Engineer: The target is a probable inosine/xanthosine triphosphatase from Thermoprotei: MFVAIGSTNKAKVEAVKEALKIIGLNADVISVNVESGVSSQPFCHETFVGAKNRAYNALNATNADIGIGIEGGICYYENKYLAFAVVYAANKEGLENFSFSMAFSLPYSMVKHILEGRELGEATDLIFSTKDSKQHEGAIGYLTKVITRKELYIQPVIAALYPFYNKIE

The starting design is a 72-residue minibinder: MTLDEKAKEFLKALKEVYDLFKSNGESDDEIALALKNLVRMIPSPLKAQLYKKFGNPKTEDELIEALRKKFQ

A model of the two together, with the target as the first chain:
């Protein structure tokens, strides 16, 4: 079985591999760079659209049995700026599903950079004086000091995939 | 809380961003971008209610200009 993820981001690829190991699905993971069709910093529903597009673009660009898209985004909710991710999964037979990661609030110092047009990864790099944070710990890693970006994605990948290995009516 | 009441609360958040950027000496273009990004961060029903409060402007740029005028 082949599972394609529509990203080359290491945290996302490793999260898919770990999720497949946890659920016991024997699959080879194909990583492919695809268009999201949305802003590089999606907001609210745009995040869902980006994840869906990446899943289908990965599926259509490869010989994979399942395509997966993971898109990070930000949404204003209850006077907070919540960062989160959407995971979308689809096959060629018309089965599709999606899930959300945990959502976590951003400090205003990061939000100011986002309001100015920067991406979350850029805001993280500026605030923590680091480089390539989205390939390593990500905003959640630097804010929590204990949750990595990879860990943020594992549970929602499992949750998006369950209809593909656990058929329930 | 009604959707109109939520839109009024969100207007307060928009004004706070406007005032903060203004006090920091940000340009009119930088303020417009910040307001635009904040409006893009809300769910569609709330966004539609915000548009309605300003007479249903036809474009995002028209909405942002109306917001800037209101907050001046």
């Amino acid at each position: 079985m082949f599972v394609a993820i529509g990203s080359t981001n290491k945290a996302k690829v490793e999260a898919v591999k770990e999720a497949l190991k946890i659920i016991g699905l024997n699959a080879d993971v194909i990583s492919v760079n695809v268009e999201s069709g949305v802003s590089s910093q999606p907001f609210c529903h745009e995040t869902f659209v980006g994840a869906k597009n990446r899943a289908y673009n990965a599926l259509n660009a490869t010989n994979a049995d399942i395509g997966i898209g993971i898109e990070g985004g930000i949404c204003y909710y209850e006077n907070k700026y919540l960062a989160f991710a959407v995971v979308y999964a689809a096959n060629k037979e018309g089965l599709e599903n999606f899930s959300f990661s945990m959502a976590f609030s951003l400090p205003y110092s990061m939000v100011k950079h986002i309001l100015e047009g920067r991406e979350l990864g850029e805001a993280t790099d500026l605030i923590f004086s680091t480089k390539d944070s989205k390939q390593h710990e990500g905003a959640i890693g630097y804010l929590t000091k204990v949750i990595t970006r990879k860990e943020l994605y594992i549970q929602p990948v499992i949750a998006a995939l369950y209809p593909f290995y656990n058929k329930i009516e | 809380m009604t959707l109109d009441e939520k839109a009024k609360e969100f207007l307060k958040a928009l004004k706070e961003v406007y005032d903060l950027f203004k006090s920091n000496g940000e340009s009119d273009d930088e303020i417009a971008l910040a307001l635009k990004n904040l409006v893009r961060m809300i769910p569609s029903p709330l966004k539609a209610q915000l548009y309605k409060k300003f007479g249903n402007p036809k474009t995002e740029d028209e909405l942002i200009e109306a917001l800037r005028k209101k907050f001046q």

Where do they meet?

Analyst: The binder's first two helices lie against the target's loop residue Phe43, strand residues Tyr76 and Tyr81, and helical residues Tyr108, Lys112, Ile114, Leu115 and Glu116. All structures and binding outcomes here are computed, not measured.

Engineer: Binder Asn37, in helix 2, touches target Phe43 and Leu115 and hydrogen-bonds to the Leu115 backbone. Would Asn37Tyr disrupt binding?

Analyst: Yes, predicted binding is severely disrupted, and no reliable pose emerges. A bulky ring probably cannot reproduce the small amide's hydrogen bond. The parent sequence, meaning the best design so far, keeps asparagine.

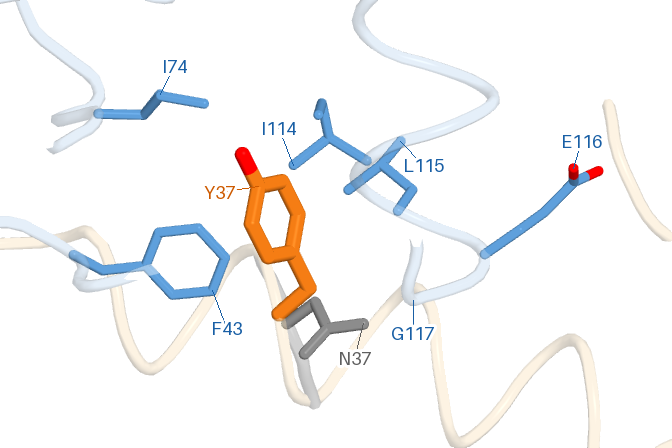
Asn37Tyr is overlaid on the parent's pose near target Phe43 and Leu115, with the old side chain gray, the new one orange and target residues blue. Dashes in these pictures mark polar contacts in a single prediction; the text counts only contacts that most of the models share.

Engineer: Binder Leu38, next along, rests against target Tyr81 and Leu115. Would Leu38Trp be an upgrade?

Analyst: No, a large predicted downgrade. The binder cannot be placed with confidence, perhaps because tryptophan is too large for the space between those residues.

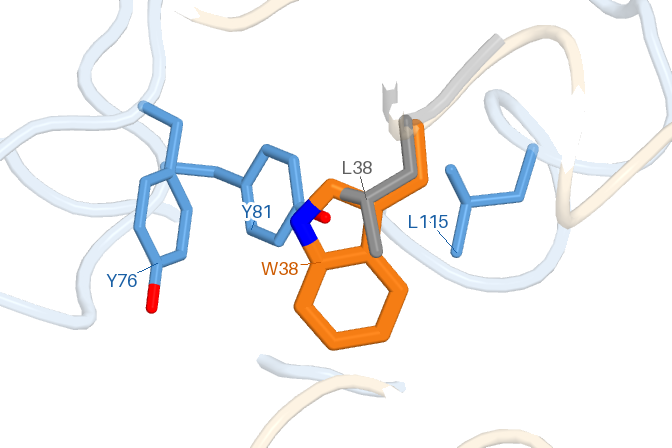
Leu38Trp is shown with target Tyr76, Tyr81 and Leu115.

Engineer: Binder Ala13, in helix 1, only grazes target Tyr76. Does Ala13Leu improve binding, or is it a liability?

Analyst: Neither; it's predicted to be neutral. Leucine packs against Tyr76, and binder Met41 gains contact with target Leu115, but the added packing apparently brings little. The swap is not kept.

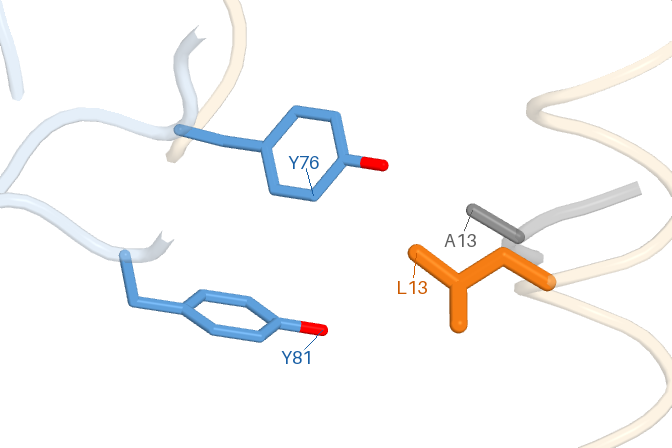
Ala13Leu is shown with target Tyr76 and Tyr81.

Engineer: Binder Phe21, in helix 1, lies against target Lys112 and Glu116. Is the Phe21Tyr variant a stronger binder than the parent sequence?

Analyst: No, it's predicted to be weaker, with an uncertain pose. The added hydroxyl may crowd the site or be costly to strip of water.

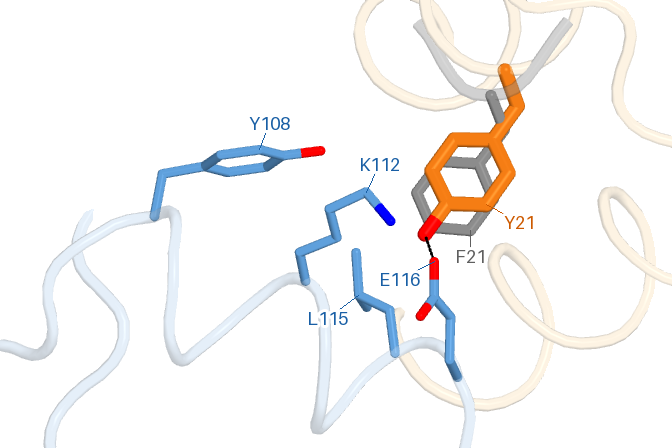
Phe21Tyr is shown with target Lys112, Leu115 and Glu116.

Engineer: Return to binder Leu38, against target Tyr81 and Leu115. Is Leu38Arg likely to gain or lose affinity?

Analyst: It's expected to lose affinity, and no dependable pose results. Arginine probably brings a charge into a hydrophobic patch that cannot compensate for it. Leucine stays.

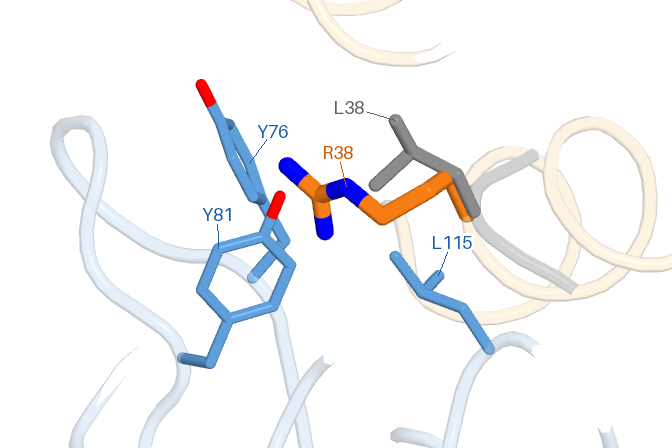
Leu38Arg is overlaid on the parent's pose near target Tyr76, Tyr81 and Leu115.

Engineer: Binder Leu20, in helix 1, leans on target Tyr108. Would Leu20Asp disrupt binding?

Analyst: No, it greatly enhances predicted binding. Aspartate hydrogen-bonds to target Tyr108 and forms a salt bridge with target Lys112, while binder Met41 picks up target Leu115. A carboxylate likely suits the hydroxyl and positive charge here, which leucine cannot pair with. Asp20 joins the parent sequence.

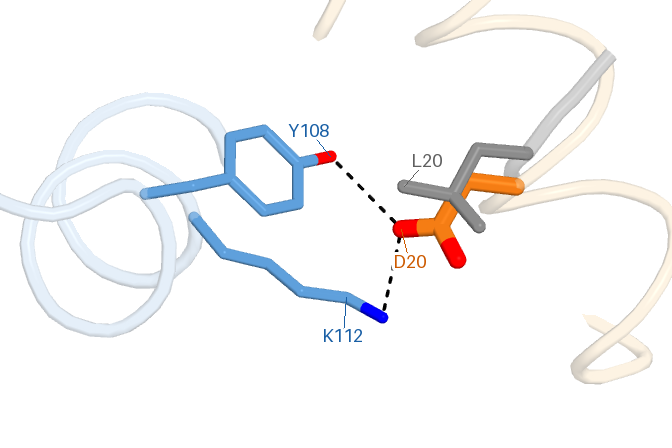
Leu20Asp is shown with target Tyr108 and Lys112.

Engineer: Binder Glu26, in a loop, sits near target Glu116, which is also negative. Suppose someone swaps in Glu26Lys. Is that an upgrade?

Analyst: Yes, a predicted upgrade. Lysine forms a salt bridge with Glu116, although binder Asn37 loses contact with target Phe43. Turning repulsion into attraction probably outweighs that loss. Lys26 is carried forward.

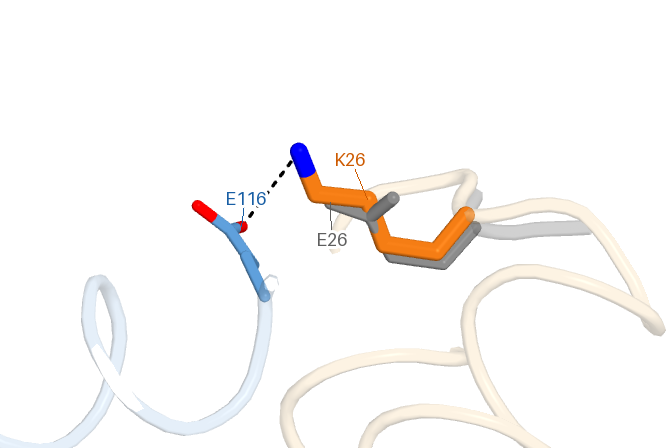
Glu26Lys is shown with target Glu116.

Engineer: Binder Ala13 still just brushes target Tyr76. Does Ala13Lys improve binding, or is it a liability?

Analyst: It improves modelled binding, so the parent sequence takes Lys13. Its long side chain lies against Tyr76, but leucine makes that contact without benefit in the starting design, so packing alone doesn't explain the gain.

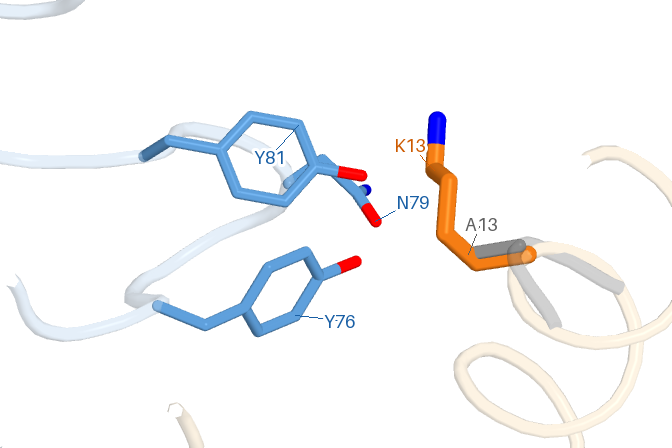
Ala13Lys is shown with target Tyr76, Asn79 and Tyr81.

Engineer: Binder Phe21 now touches target Lys112, Leu115 and Glu116. Is the Phe21Asp variant stronger than the parent sequence?

Analyst: No, it's predicted to be far weaker. Aspartate holds no consistent target contact, and binder Asp20 loses its hydrogen bond to target Tyr108. Removing the ring likely costs packing that also steadies neighboring interactions.

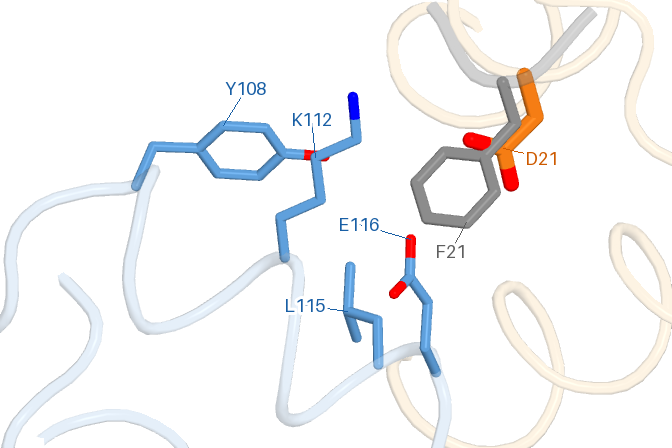
Phe21Asp is shown with target Tyr108, Lys112, Leu115 and Glu116.

Engineer: Phe21Val replaces that same ring with a small hydrophobic group. Assess whether it gains or loses affinity.

Analyst: It's expected to lose a great deal. Valine makes no lasting contact, and the bridge from binder Lys26 to target Glu116 disappears. Hydrophobicity alone seems insufficient; the position apparently needs phenylalanine's reach and nonpolar tip.

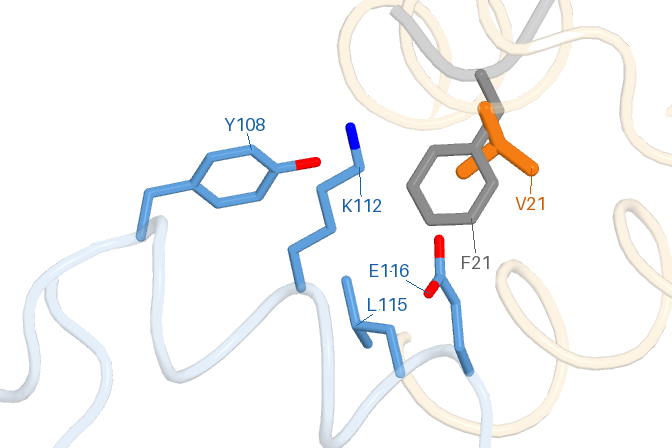
Phe21Val is shown with target Lys112, Leu115 and Glu116.

Engineer: Binder Lys13 lies against target Tyr76. Would Lys13Val disrupt binding?

Analyst: No, predicted binding looks undisturbed. Valine only skims target Tyr76, Asn79 and Tyr81, so the contacts leave it unclear why it matches lysine. The parent sequence keeps Lys13.

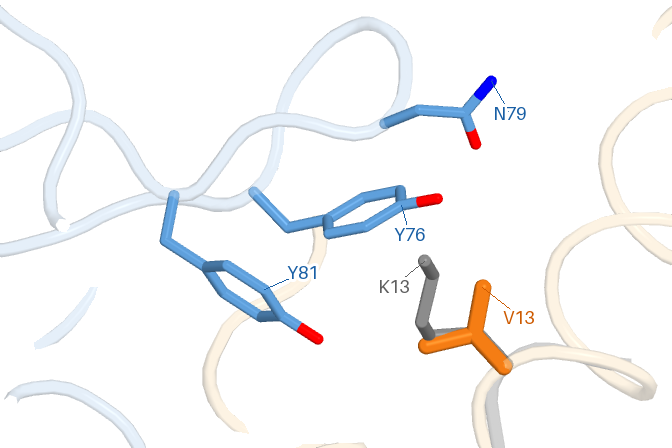
Lys13Val is shown with target Tyr76, Asn79 and Tyr81.

Engineer: Binder Pro43, in a loop, sits against target Cys75. Would Pro43Val be an upgrade?

Analyst: No, a predicted downgrade. Valine scarcely reaches target Cys44 and Cys75, and binder Phe21, Leu38 and Met41 lose contact with target Lys112, Leu115 and Ile114, respectively. The swap may shift how the whole binder sits.

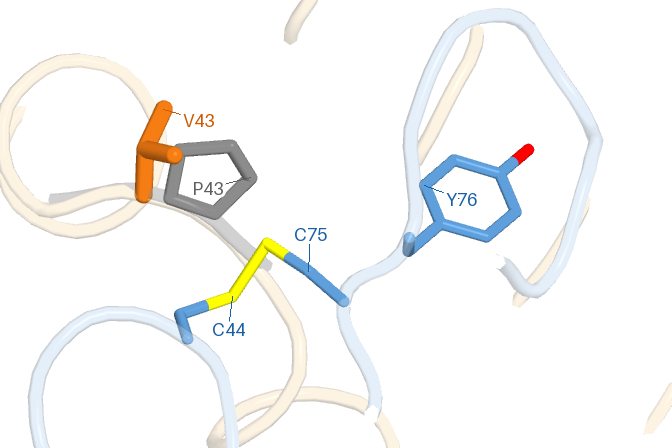
Pro43Val is shown with target Cys44, Cys75 and Tyr76.

Engineer: Binder Met41, in helix 2, nestles among target Phe43, Tyr81, Ile114 and Leu115, and its backbone hydrogen-bonds to that of target Tyr76. Is Met41Phe an improvement or a liability?

Analyst: It's a major liability in the predictions. Phenylalanine keeps the same partners and hydrogen bond, so the contacts don't explain the drop. Possibly a rigid ring fits less comfortably than flexible methionine.

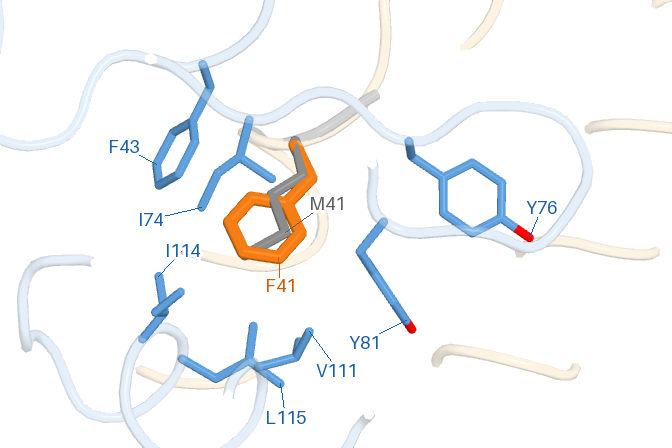
Met41Phe is shown with target Phe43, Tyr76, Tyr81, Ile114 and Leu115.

Engineer: Back to binder Pro43, against target Cys75. Is the Pro43Asp variant stronger than the parent sequence?

Analyst: No, it's predicted to be about equivalent. Aspartate only grazes target Cys44, and a salt bridge from binder Lys6 to target Glu78 is lost. Neither proline nor that bridge seems essential, though proline stays.

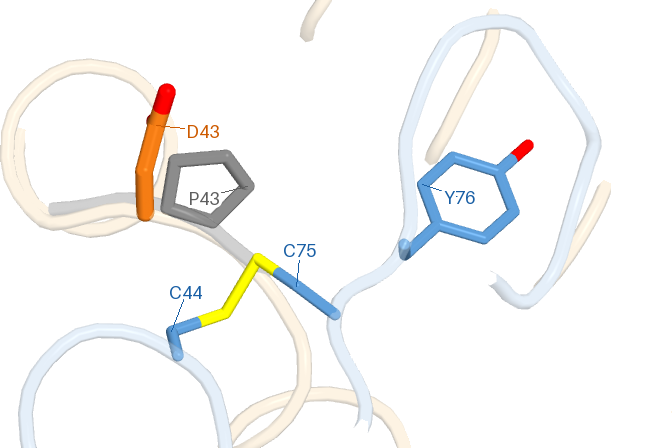
Pro43Asp is shown with target Cys44, Cys75 and Tyr76.

Engineer: Binder Phe10, in helix 1, contacts target Tyr76. Is Phe10Val likely to gain or lose affinity?

Analyst: Likely neither; computed affinity holds, and valine still touches Tyr76. Binder Lys13, Pro43 and Leu46 gain contacts with target Tyr81, Cys44 and Tyr76, respectively. Meanwhile, binder Leu38 and Met41 lose target Leu115, and binder Ile42 loses target Tyr76. These changes plausibly cancel out. Phe10 stays.

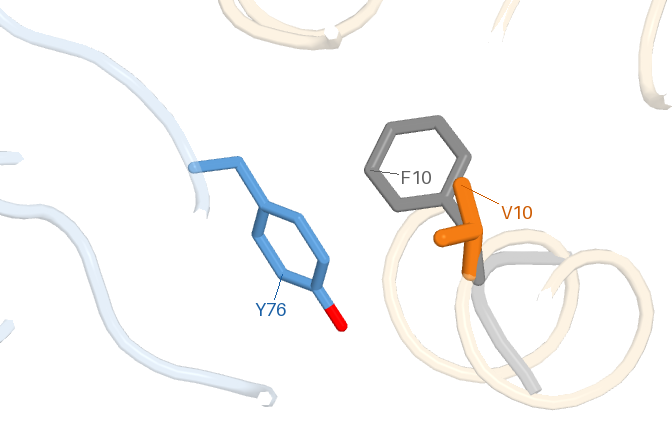
Phe10Val is shown with target Tyr76.

Engineer: Would Met41Ser disrupt binding, at the binder position that meets target Phe43, Tyr81, Ile114 and Leu115?

Analyst: Yes, predicted binding falls sharply. Serine retains the backbone hydrogen bond to target Tyr76 but packs only against target Phe43. It is probably too short and polar to fill this hydrophobic pocket.

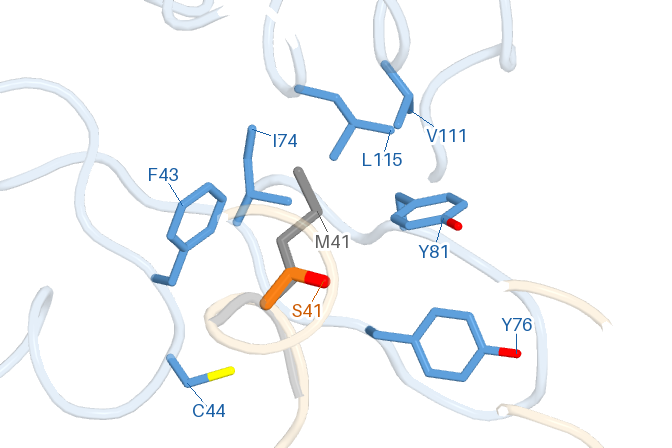
Met41Ser is shown with target Phe43, Tyr76, Tyr81 and Leu115.

Engineer: Which variant ranks highest overall?

Analyst: Ala13Lys+Leu20Asp+Glu26Lys, which is predicted to bind far better than the start and has a confidently modelled interface: MTLDEKAKEFLKKLKEVYDDFKSNGKSDDEIALALKNLVRMIPSPLKAQLYKKFGNPKTEDELIEALRKKFQ

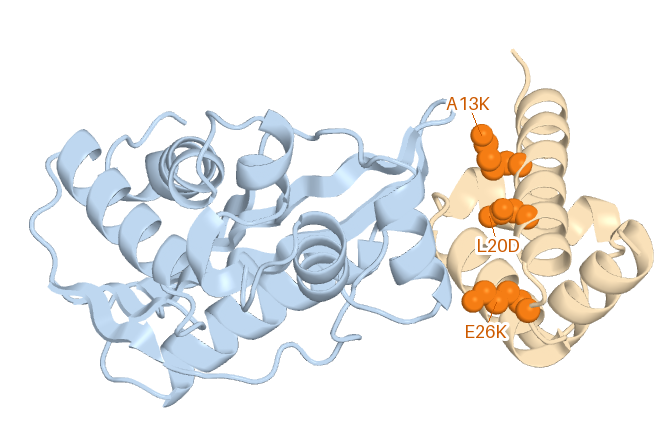
The final complex shows the target in pale blue and the binder in pale orange, with the side chains changed by Ala13Lys+Leu20Asp+Glu26Lys as orange spheres.

Engineer: What does this target want from a binder?

Analyst: The predictions favor a closely fitted hydrophobic center with matched polar groups around it. Binder Met41 and Leu38 supply aliphatic packing against target Tyr81 and Leu115, with binder Val17 and Ala34 also covering Leu115. Binder Phe21 lays a nonpolar ring along the target helix, and binder Asn37 offers a small amide to its backbone.

Around that center, they favor an acid at binder position 20 for target Tyr108 and Lys112, and a positive charge at 26 for target Glu116. Other binder positions allow more choice: lysine or valine at 13, phenylalanine or valine at 10, and proline or aspartate at 43.

The binder swaps to avoid, going by the predictions, are tyrosine at 37, tryptophan or arginine at 38, phenylalanine or serine at 41, valine at 43, and tyrosine, aspartate or valine at 21.